Mutations in an antibody Fv modelled against an RNA polymerase alpha C-terminal domain-containing protein

Target, from Sphingobacterium: MKEFEIDIYLEGVKTRINLRKMDYTSLRNLSLKLQRLLGDNRYIHELVLESDLFYFRQELSGKTVSALHKNGIITVADLMACSYGDLAAIGGLGNKSLSEISGFVKELGKWPIEF

Starting Fv: VH: QVHLVQSGSELKKPGASVKVSCKASGYTIYIRFYKWVRQAPGQGLEWMGWINTKTGKPAYAQGFTGRFVFSLDTSVDTAFLEISSLKTEDTGIYYCATNVLERSSDPRDPYTTRPVWGRGTLVTVSS VL: QSVLTQPPSASGTPGQSVNISCSGSSSNIGSNYVYWYQQLPGTAPKLLIYRNDERPSGVPDRFSGSKSDTSASLAISGLRSEDEADYYCATRDSGTGTVLFGGGTKLTVL

A model of the two together, with the target as the first chain:
Amino acid sequence: MKEFEIDIYLEGVKTRINLRKMDYTSLRNLSLKLQRLLGDNRYIHELVLESDLFYFRQELSGKTVSALHKNGIITVADLMACSYGDLAAIGGLGNKSLSEISGFVKELGKWPIEF
Amino acid sequence: QVHLVQSGSELKKPGASVKVSCKASGYTIYIRFYKWVRQAPGQGLEWMGWINTKTGKPAYAQGFTGRFVFSLDTSVDTAFLEISSLKTEDTGIYYCATNVLERSSDPRDPYTTRPVWGRGTLVTVSS
Amino acid sequence: QSVLTQPPSASGTPGQSVNISCSGSSSNIGSNYVYWYQQLPGTAPKLLIYRNDERPSGVPDRFSGSKSDTSASLAISGLRSEDEADYYCATRDSGTGTVLFGGGTKLTVL
Repeated sequence: MKEFEIDIYLEGVKTRINLRKMDYTSLRNLSLKLQRLLGDNRYIHELVLESDLFYFRQELSGKTVSALHKNGIITVADLMACSYGDLAAIGGLGNKSLSEISGFVKELGKWPIEF
Repeated sequence: QVHLVQSGSELKKPGASVKVSCKASGYTIYIRFYKWVRQAPGQGLEWMGWINTKTGKPAYAQGFTGRFVFSLDTSVDTAFLEISSLKTEDTGIYYCATNVLERSSDPRDPYTTRPVWGRGTLVTVSS
Repeated sequence: QSVLTQPPSASGTPGQSVNISCSGSSSNIGSNYVYWYQQLPGTAPKLLIYRNDERPSGVPDRFSGSKSDTSASLAISGLRSEDEADYYCATRDSGTGTVLFGGGTKLTVL
């Protein structure tokens, strides 16, 4: 049947998409992007917050994620619990990485509070 | 809500040691750093450094690399500041602080970050 | 070297406005966000302004911050007697990675 088929109108053109044919990574990324676009309910925000920073490789370089992981900062929630000063004090995060992180958190609609 | 509960006032003689505790209570899973700040009587705030809760690695500001030791007991969500070979100029209030991520009541912004400070521990060093 | 300079005192009468300055350098205020703390007598410092000019929830809009080049300013309009406190600016120094506090400004409301 059609439980996971949807019609999408894009610039007046109808396209039918079967969600079951998308790979898991694409589905997860689509879900996270929709949360940001449409505004979140509490459940959707929790899924983003518990997401591994690895899934945000378009926003955070591999070097940045690796340095965060080495310091126990694994998820979006872990990152947002850190101040800018906390992040600047850990090894492997230069000004470029800190700029990436600031942009990422700002894009999520959250602003880290500095000490 | 998260609170930092610090140990009570201490009266010490020069040459002794003191260990100040800073216990986190409430929803504590998103604490990554404990920060320490000193305030001598009638003076301003002075950054001492911090300790990473995941690695246990401390970092000390200049002037605090000797007699000052930050440590953790993660089993009870507690940070410690130990000062050895106490001097009279160590007299002051010692604050711990952290930045926490908390749930908000706003459905469009269900999580916020805020700083949390302990109330301070007065350490008095006198002959 | 890396020092944040504040006037040691400031004063005003109820209803007036006051500005408290904070002077630094390109390696601290010039490159990093500025924070302001209010410390009421006998209490822990309370965050008043973060990221140059933003207020945490619960801080009235008569408190405002600004930054230009290597200097920052805290403005308090509509002064009230309860604003009598010490005020500290703070920022990170990019060279050392440490947090700097200004020396503090004692505000008296006459």

The site is mostly helical, comprising the Asn41–Glu50 and Lys70–Ile90 stretches and the C-terminal tail. Numbering is sequential along each chain. Antibody residues are labelled heavy or light, and unlabelled residues belong to the target. All structures, and all gains or losses in binding, are computed rather than measured.

Heavy R32L replaces a CDR-H1 arginine that forms a salt bridge with Asp78 and touches Cys82. The mutation is predicted to be neutral for binding, and the starting design remains the current lead. The leucine rests against Ile73, while heavy Tyr30 gains a hydrogen bond to Asp78, which may offset the lost bridge.

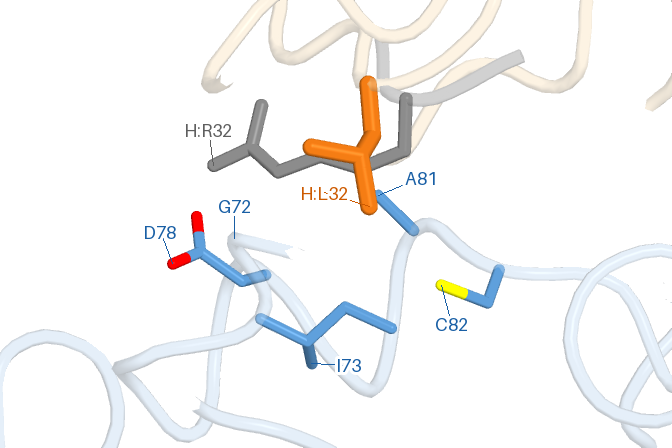
Heavy R32L near Ile73, Asp78 and Cys82, with the old side chain gray, the new one orange and target residues blue. Throughout, dashed lines are the polar contacts of just the one model drawn; the text goes by what most predictions agree on, which may be fewer bonds.

Heavy L101G/D109L/Y111R alters CDR-H3, where the leucine covers Ala77, Met80 and Ala81, the aspartate pairs with Lys110, and the tyrosine meets His45, Glu46 and Leu49. The prediction is a regression from the current lead. No reliable binding geometry emerges. Loss of nonpolar contact is a plausible cause, but no single mutation can be blamed.

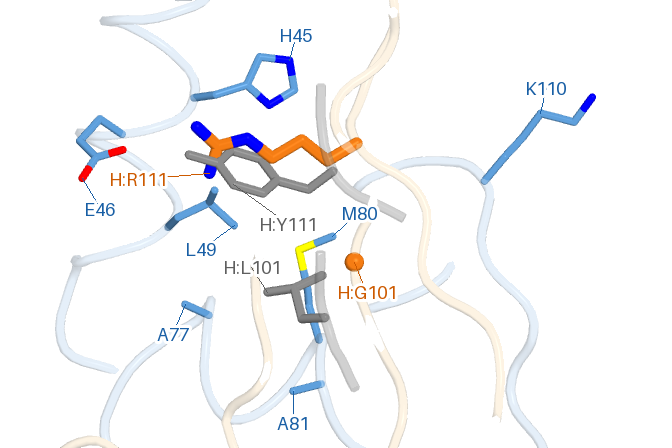
Heavy Y111R and L101G with His45, Glu46, Leu49, Ala77, Met80 and Ala81.

The next variant combines heavy I29S/P110Y with light Y35D. The isoleucine has no persistent target contact, the proline lies against Arg42 and His45, and the light-chain tyrosine touches Glu114. This variant is predicted to bind more tightly and becomes the current lead. Heavy Ser29 stays clear of the target, heavy Tyr110 retains the proline's partners, and light Asp35 hydrogen-bonds to the backbone of Glu114 and Phe115. These bonds may help, although the mutations' contributions cannot be separated.

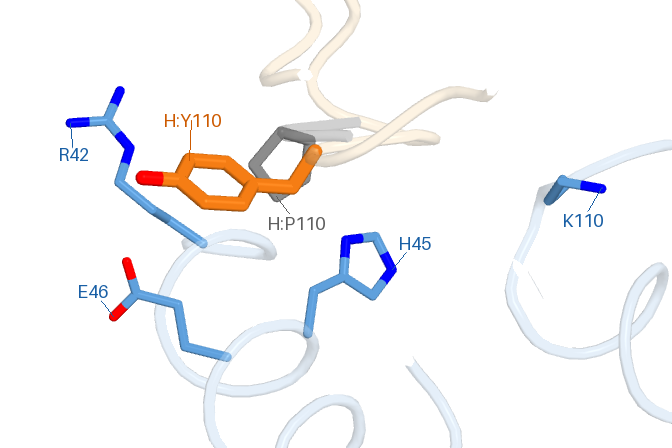
Heavy P110Y beside Arg42, His45, Glu46 and Lys110.

Light Y33F removes the hydroxyl from a CDR-L1 ring that now contacts Glu114. It has a neutral influence on modelled binding and is not retained. Phenylalanine keeps the contact, suggesting that the hydroxyl adds little.

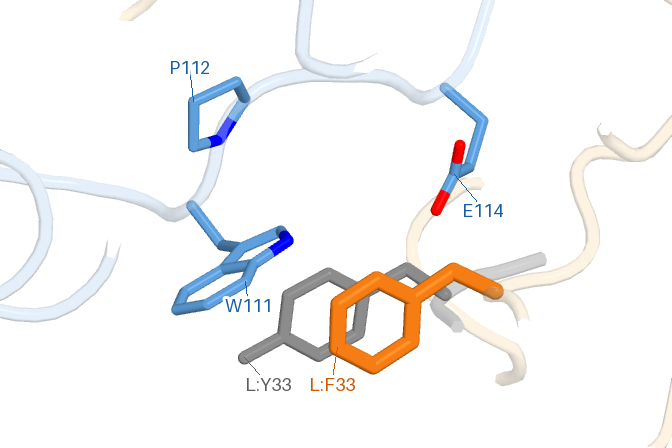
Light Y33F with Trp111, Pro112 and Glu114.

Heavy D109I replaces an aspartate that, in the current lead, only grazes Gly109 and Lys110. It is predicted to be neutral for binding, so the aspartate stays. Isoleucine leans against Lys110, which also gains a salt bridge with light Glu54, but neither contact yields a clear benefit.

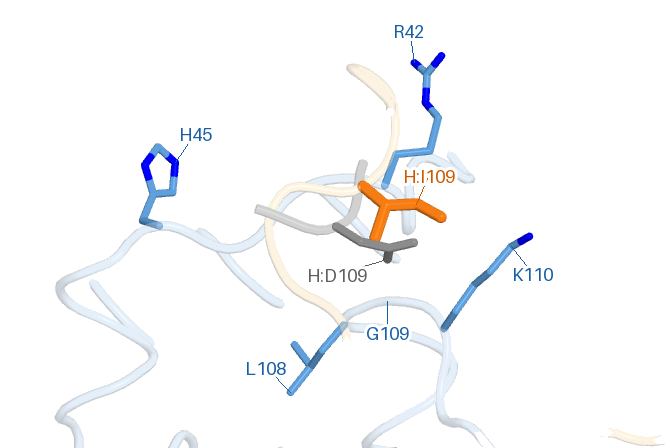
Heavy D109I near Leu108, Gly109 and Lys110.

Heavy Y30M exchanges a ring resting on Ala77 for a flexible side chain. The computed result is no change from the current lead, which keeps its tyrosine. Methionine only brushes Ala77 and Ala81, so close packing here appears dispensable.

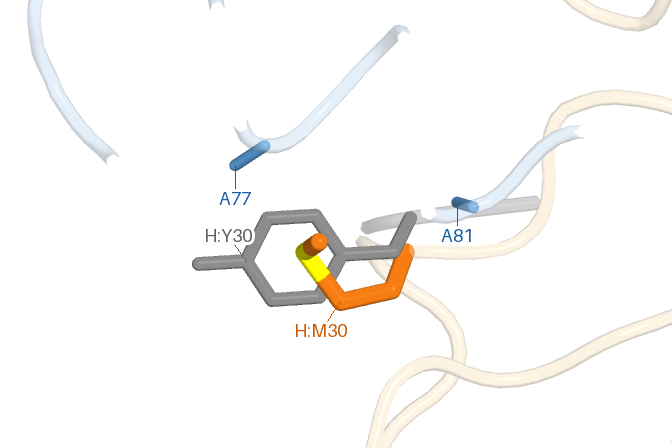
Heavy Y30M beside Ala77 and Ala81.

Heavy R32Q puts an uncharged amide in place of the arginine paired with Asp78. The variant is predicted to bind more tightly and is carried forward. Glutamine hydrogen-bonds to the Asn71 backbone and fits against Ile73 and Cys82, while light Tyr33 now reaches Tyr84. A shorter, neutral side chain may suit this partly nonpolar patch better than arginine does.

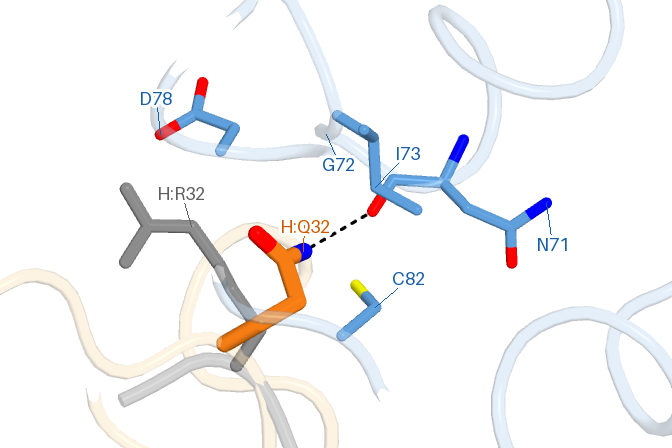
Heavy R32Q among Asn71, Ile73, Asp78 and Cys82.

Light R92K changes a CDR-L3 arginine that hydrogen-bonds to the Gly85 backbone, lies along Gly85 and Ala89, and forms a salt bridge with Asp86. The mutation strongly disfavors binding in the model and is discarded. Lysine makes only marginal contact with Gly85, and heavy Gln32 loses its Asn71 and Ile73 contacts. Charge alone seems insufficient: the longer reach and branched guanidinium group probably let arginine engage backbone and carboxylate together.

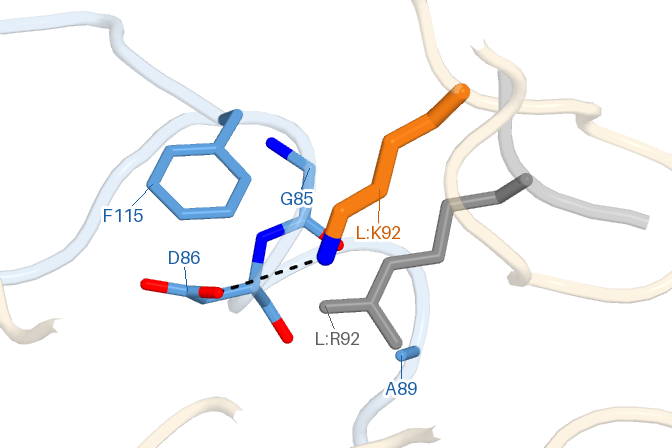
Light R92K with Gly85, Asp86, Ala89 and Phe115.

Heavy P115F replaces a CDR-H3 proline that has no lasting target contact in the current lead. It is predicted to be favorable for binding and is adopted. The phenylalanine also makes no lasting contact, although heavy Phe33 regains its contact with Cys82. Direct contacts do not explain the gain, which might arise from altered loop conformation.

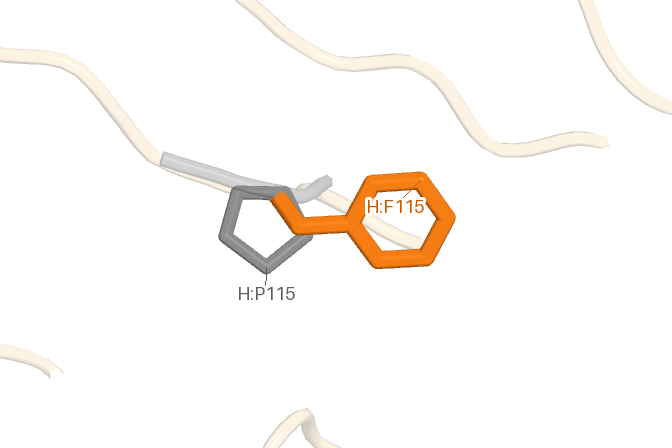
Heavy P115F, with no target residue close enough to be drawn.

Heavy N99D introduces a negative charge where asparagine sits loosely by Ala81, Ser83 and Asp86. The prediction is a large regression from the current lead, and the mutation is dropped. The complex cannot be modelled with confidence. Since the side chains are almost identical in size, repulsion from Asp86 or the cost of burying a charge is the likely cause.

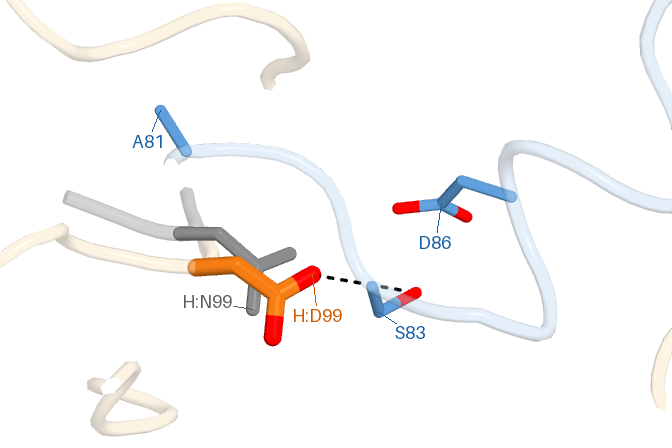
Heavy N99D near Ala81, Ser83 and Asp86.

Heavy T55V/L101Y is paired with light Y33E. The threonine touches Asn71, the leucine spans Leu49, Ala77, Met80 and Ala81, and the light-chain tyrosine contacts Tyr84. The variant is predicted to bind far less tightly and is set aside. Heavy Val55 and light Glu33 scarcely reach their partners, while heavy Tyr101 gains a hydrogen bond to His45 but loses Ala77. Poorer packing at any of these sites could be responsible.

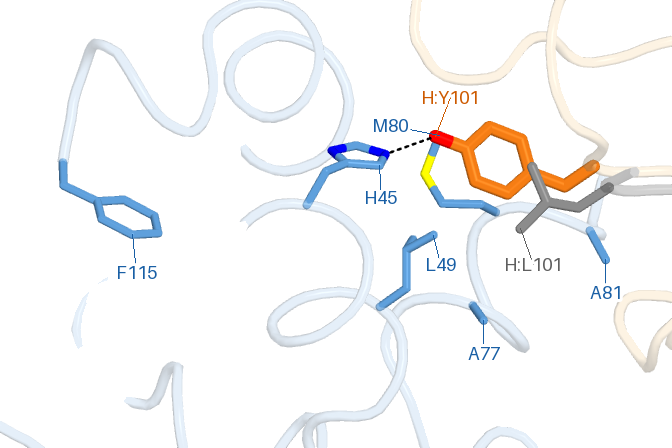
Heavy L101Y with His45, Leu49, Ala77, Met80 and Ala81.

Heavy Y110E substitutes an acid for the ring lying against Asn41, Arg42 and His45. Its influence on modelled binding is neutral, and the tyrosine is kept. Glutamate touches only His45 and forms no salt bridge with Arg42, so the ring's wider contact appears unnecessary.

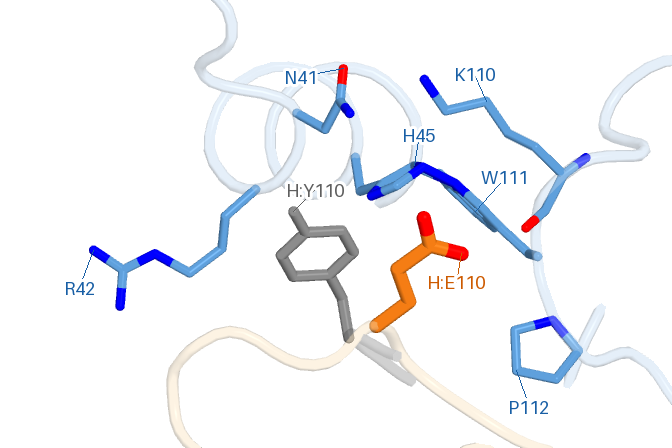
Heavy Y110E near Asn41, Arg42 and His45.

Heavy Q32L removes the amide that bonds to the Asn71 backbone and contacts Ile73 and Cys82. It is predicted to be neutral for binding, and glutamine stays. Leucine loses the hydrogen bond but fits against Ile73, Asp78 and Cys82, so packing may compensate. Leucine also matched arginine in the starting background, which cautions against a strict ranking of these residues.

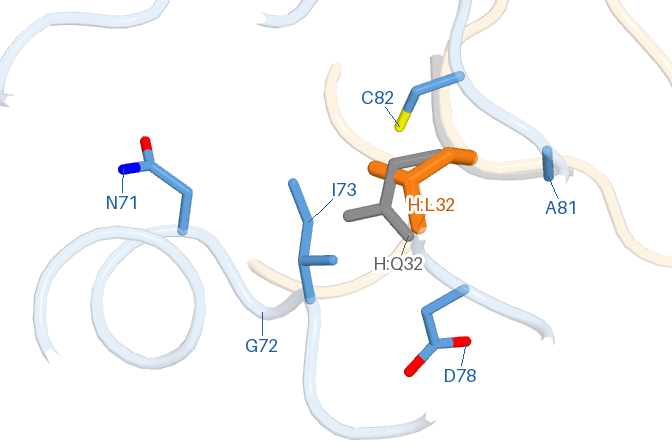
Heavy Q32L among Asn71, Ile73, Asp78 and Cys82.

Heavy D109A trims an aspartate that by now makes no consistent target contact. The prediction is no change from the current lead, which is retained. Alanine only skims Glu114, as fits a peripheral position.

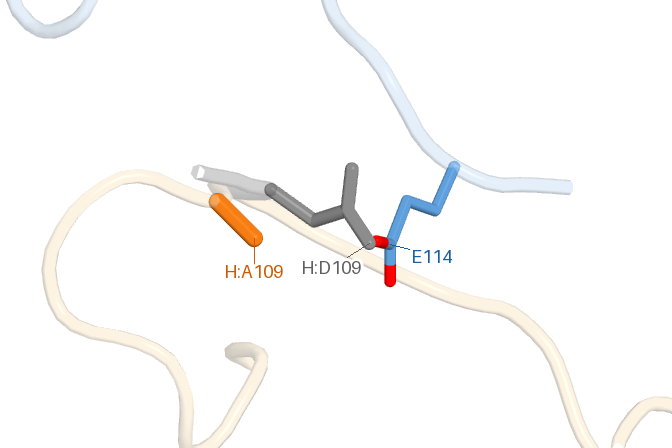
Heavy D109A near Glu114.

Heavy D109K reverses the charge of the same unengaged aspartate. The variant is expected to bind about as tightly as the current lead and is not adopted. Lysine finds no stable partner either, suggesting that charge matters little here.

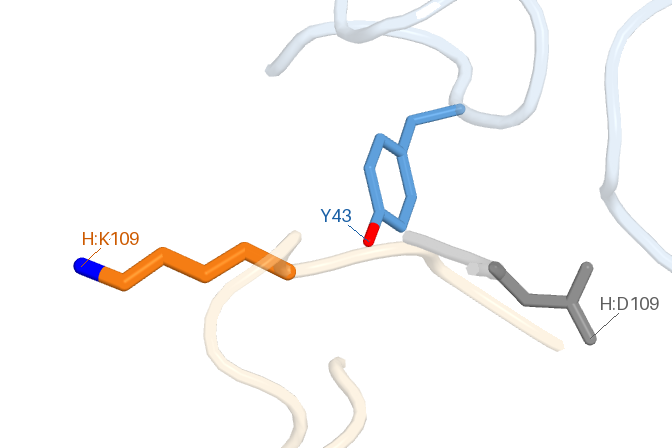
Heavy D109K near Tyr43, with the previous antibody structure superimposed on the new pose.

Heavy F33I replaces a CDR-H1 ring seated against Cys82, Asp86 and Ile90. The mutation strongly disfavors predicted binding and is rejected. Isoleucine keeps only the Asp86 contact, the antibody shifts on the target, and heavy Gln32 loses its bond to Asn71. A smaller, branched side chain probably cannot span the surface that the flat ring covers.

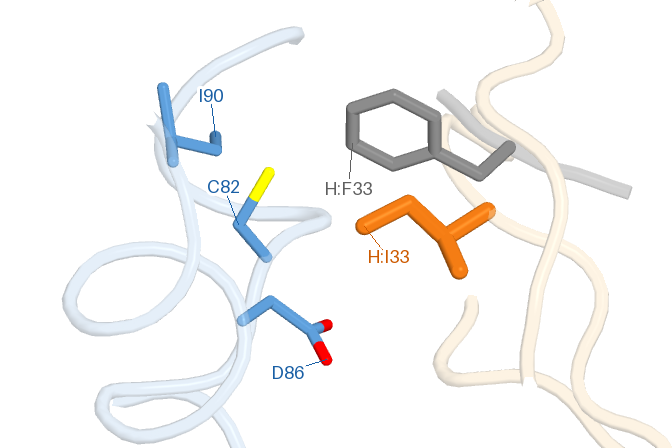
Heavy F33I with Cys82, Asp86 and Ile90.

The best design carries heavy I29S/R32Q/P110Y/P115F and light Y35D. It has a confidently modelled interface and is predicted to bind far better than the starting Fv.

Final Fv: VH: QVHLVQSGSELKKPGASVKVSCKASGYTSYIQFYKWVRQAPGQGLEWMGWINTKTGKPAYAQGFTGRFVFSLDTSVDTAFLEISSLKTEDTGIYYCATNVLERSSDPRDYYTTRFVWGRGTLVTVSS VL: QSVLTQPPSASGTPGQSVNISCSGSSSNIGSNYVDWYQQLPGTAPKLLIYRNDERPSGVPDRFSGSKSDTSASLAISGLRSEDEADYYCATRDSGTGTVLFGGGTKLTVL

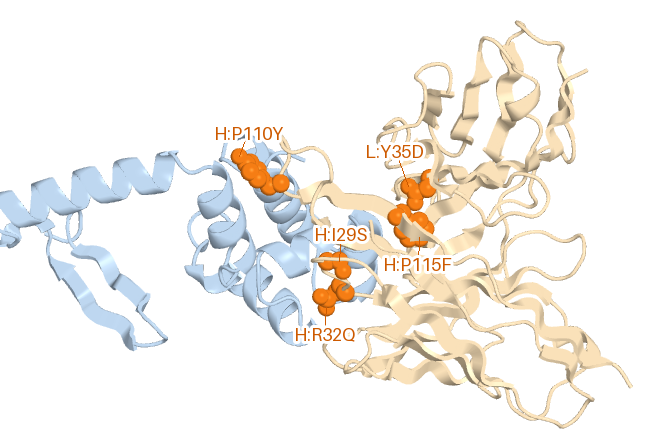
The final complex, with the target pale blue, the antibody pale orange and side chains that differ from the start as orange spheres.

The predictions favor a binder anchored around Cys82–Ile90, with an aromatic ring at heavy 33 covering Cys82 and Ile90, arginine at light 92 engaging Gly85 and Asp86, and a neutral residue at heavy 99. Heavy Lys35 and Trp50 also meet Asp86 but were not varied. Heavy 32 suits an uncharged side chain that reaches Ile73 and Cys82, and phenylalanine is preferred to proline at heavy 115, apparently for indirect reasons. Leucine at heavy 101 fits the nonpolar patch of Leu49, Ala77, Met80 and Ala81, though it was changed only in combination. Heavy 30, 109 and 110 tolerate the single substitutions tried. The clearest changes to avoid, according to the models, are isoleucine for the heavy 33 ring, lysine for the light 92 arginine, and an acid at heavy 99 beside Asp86.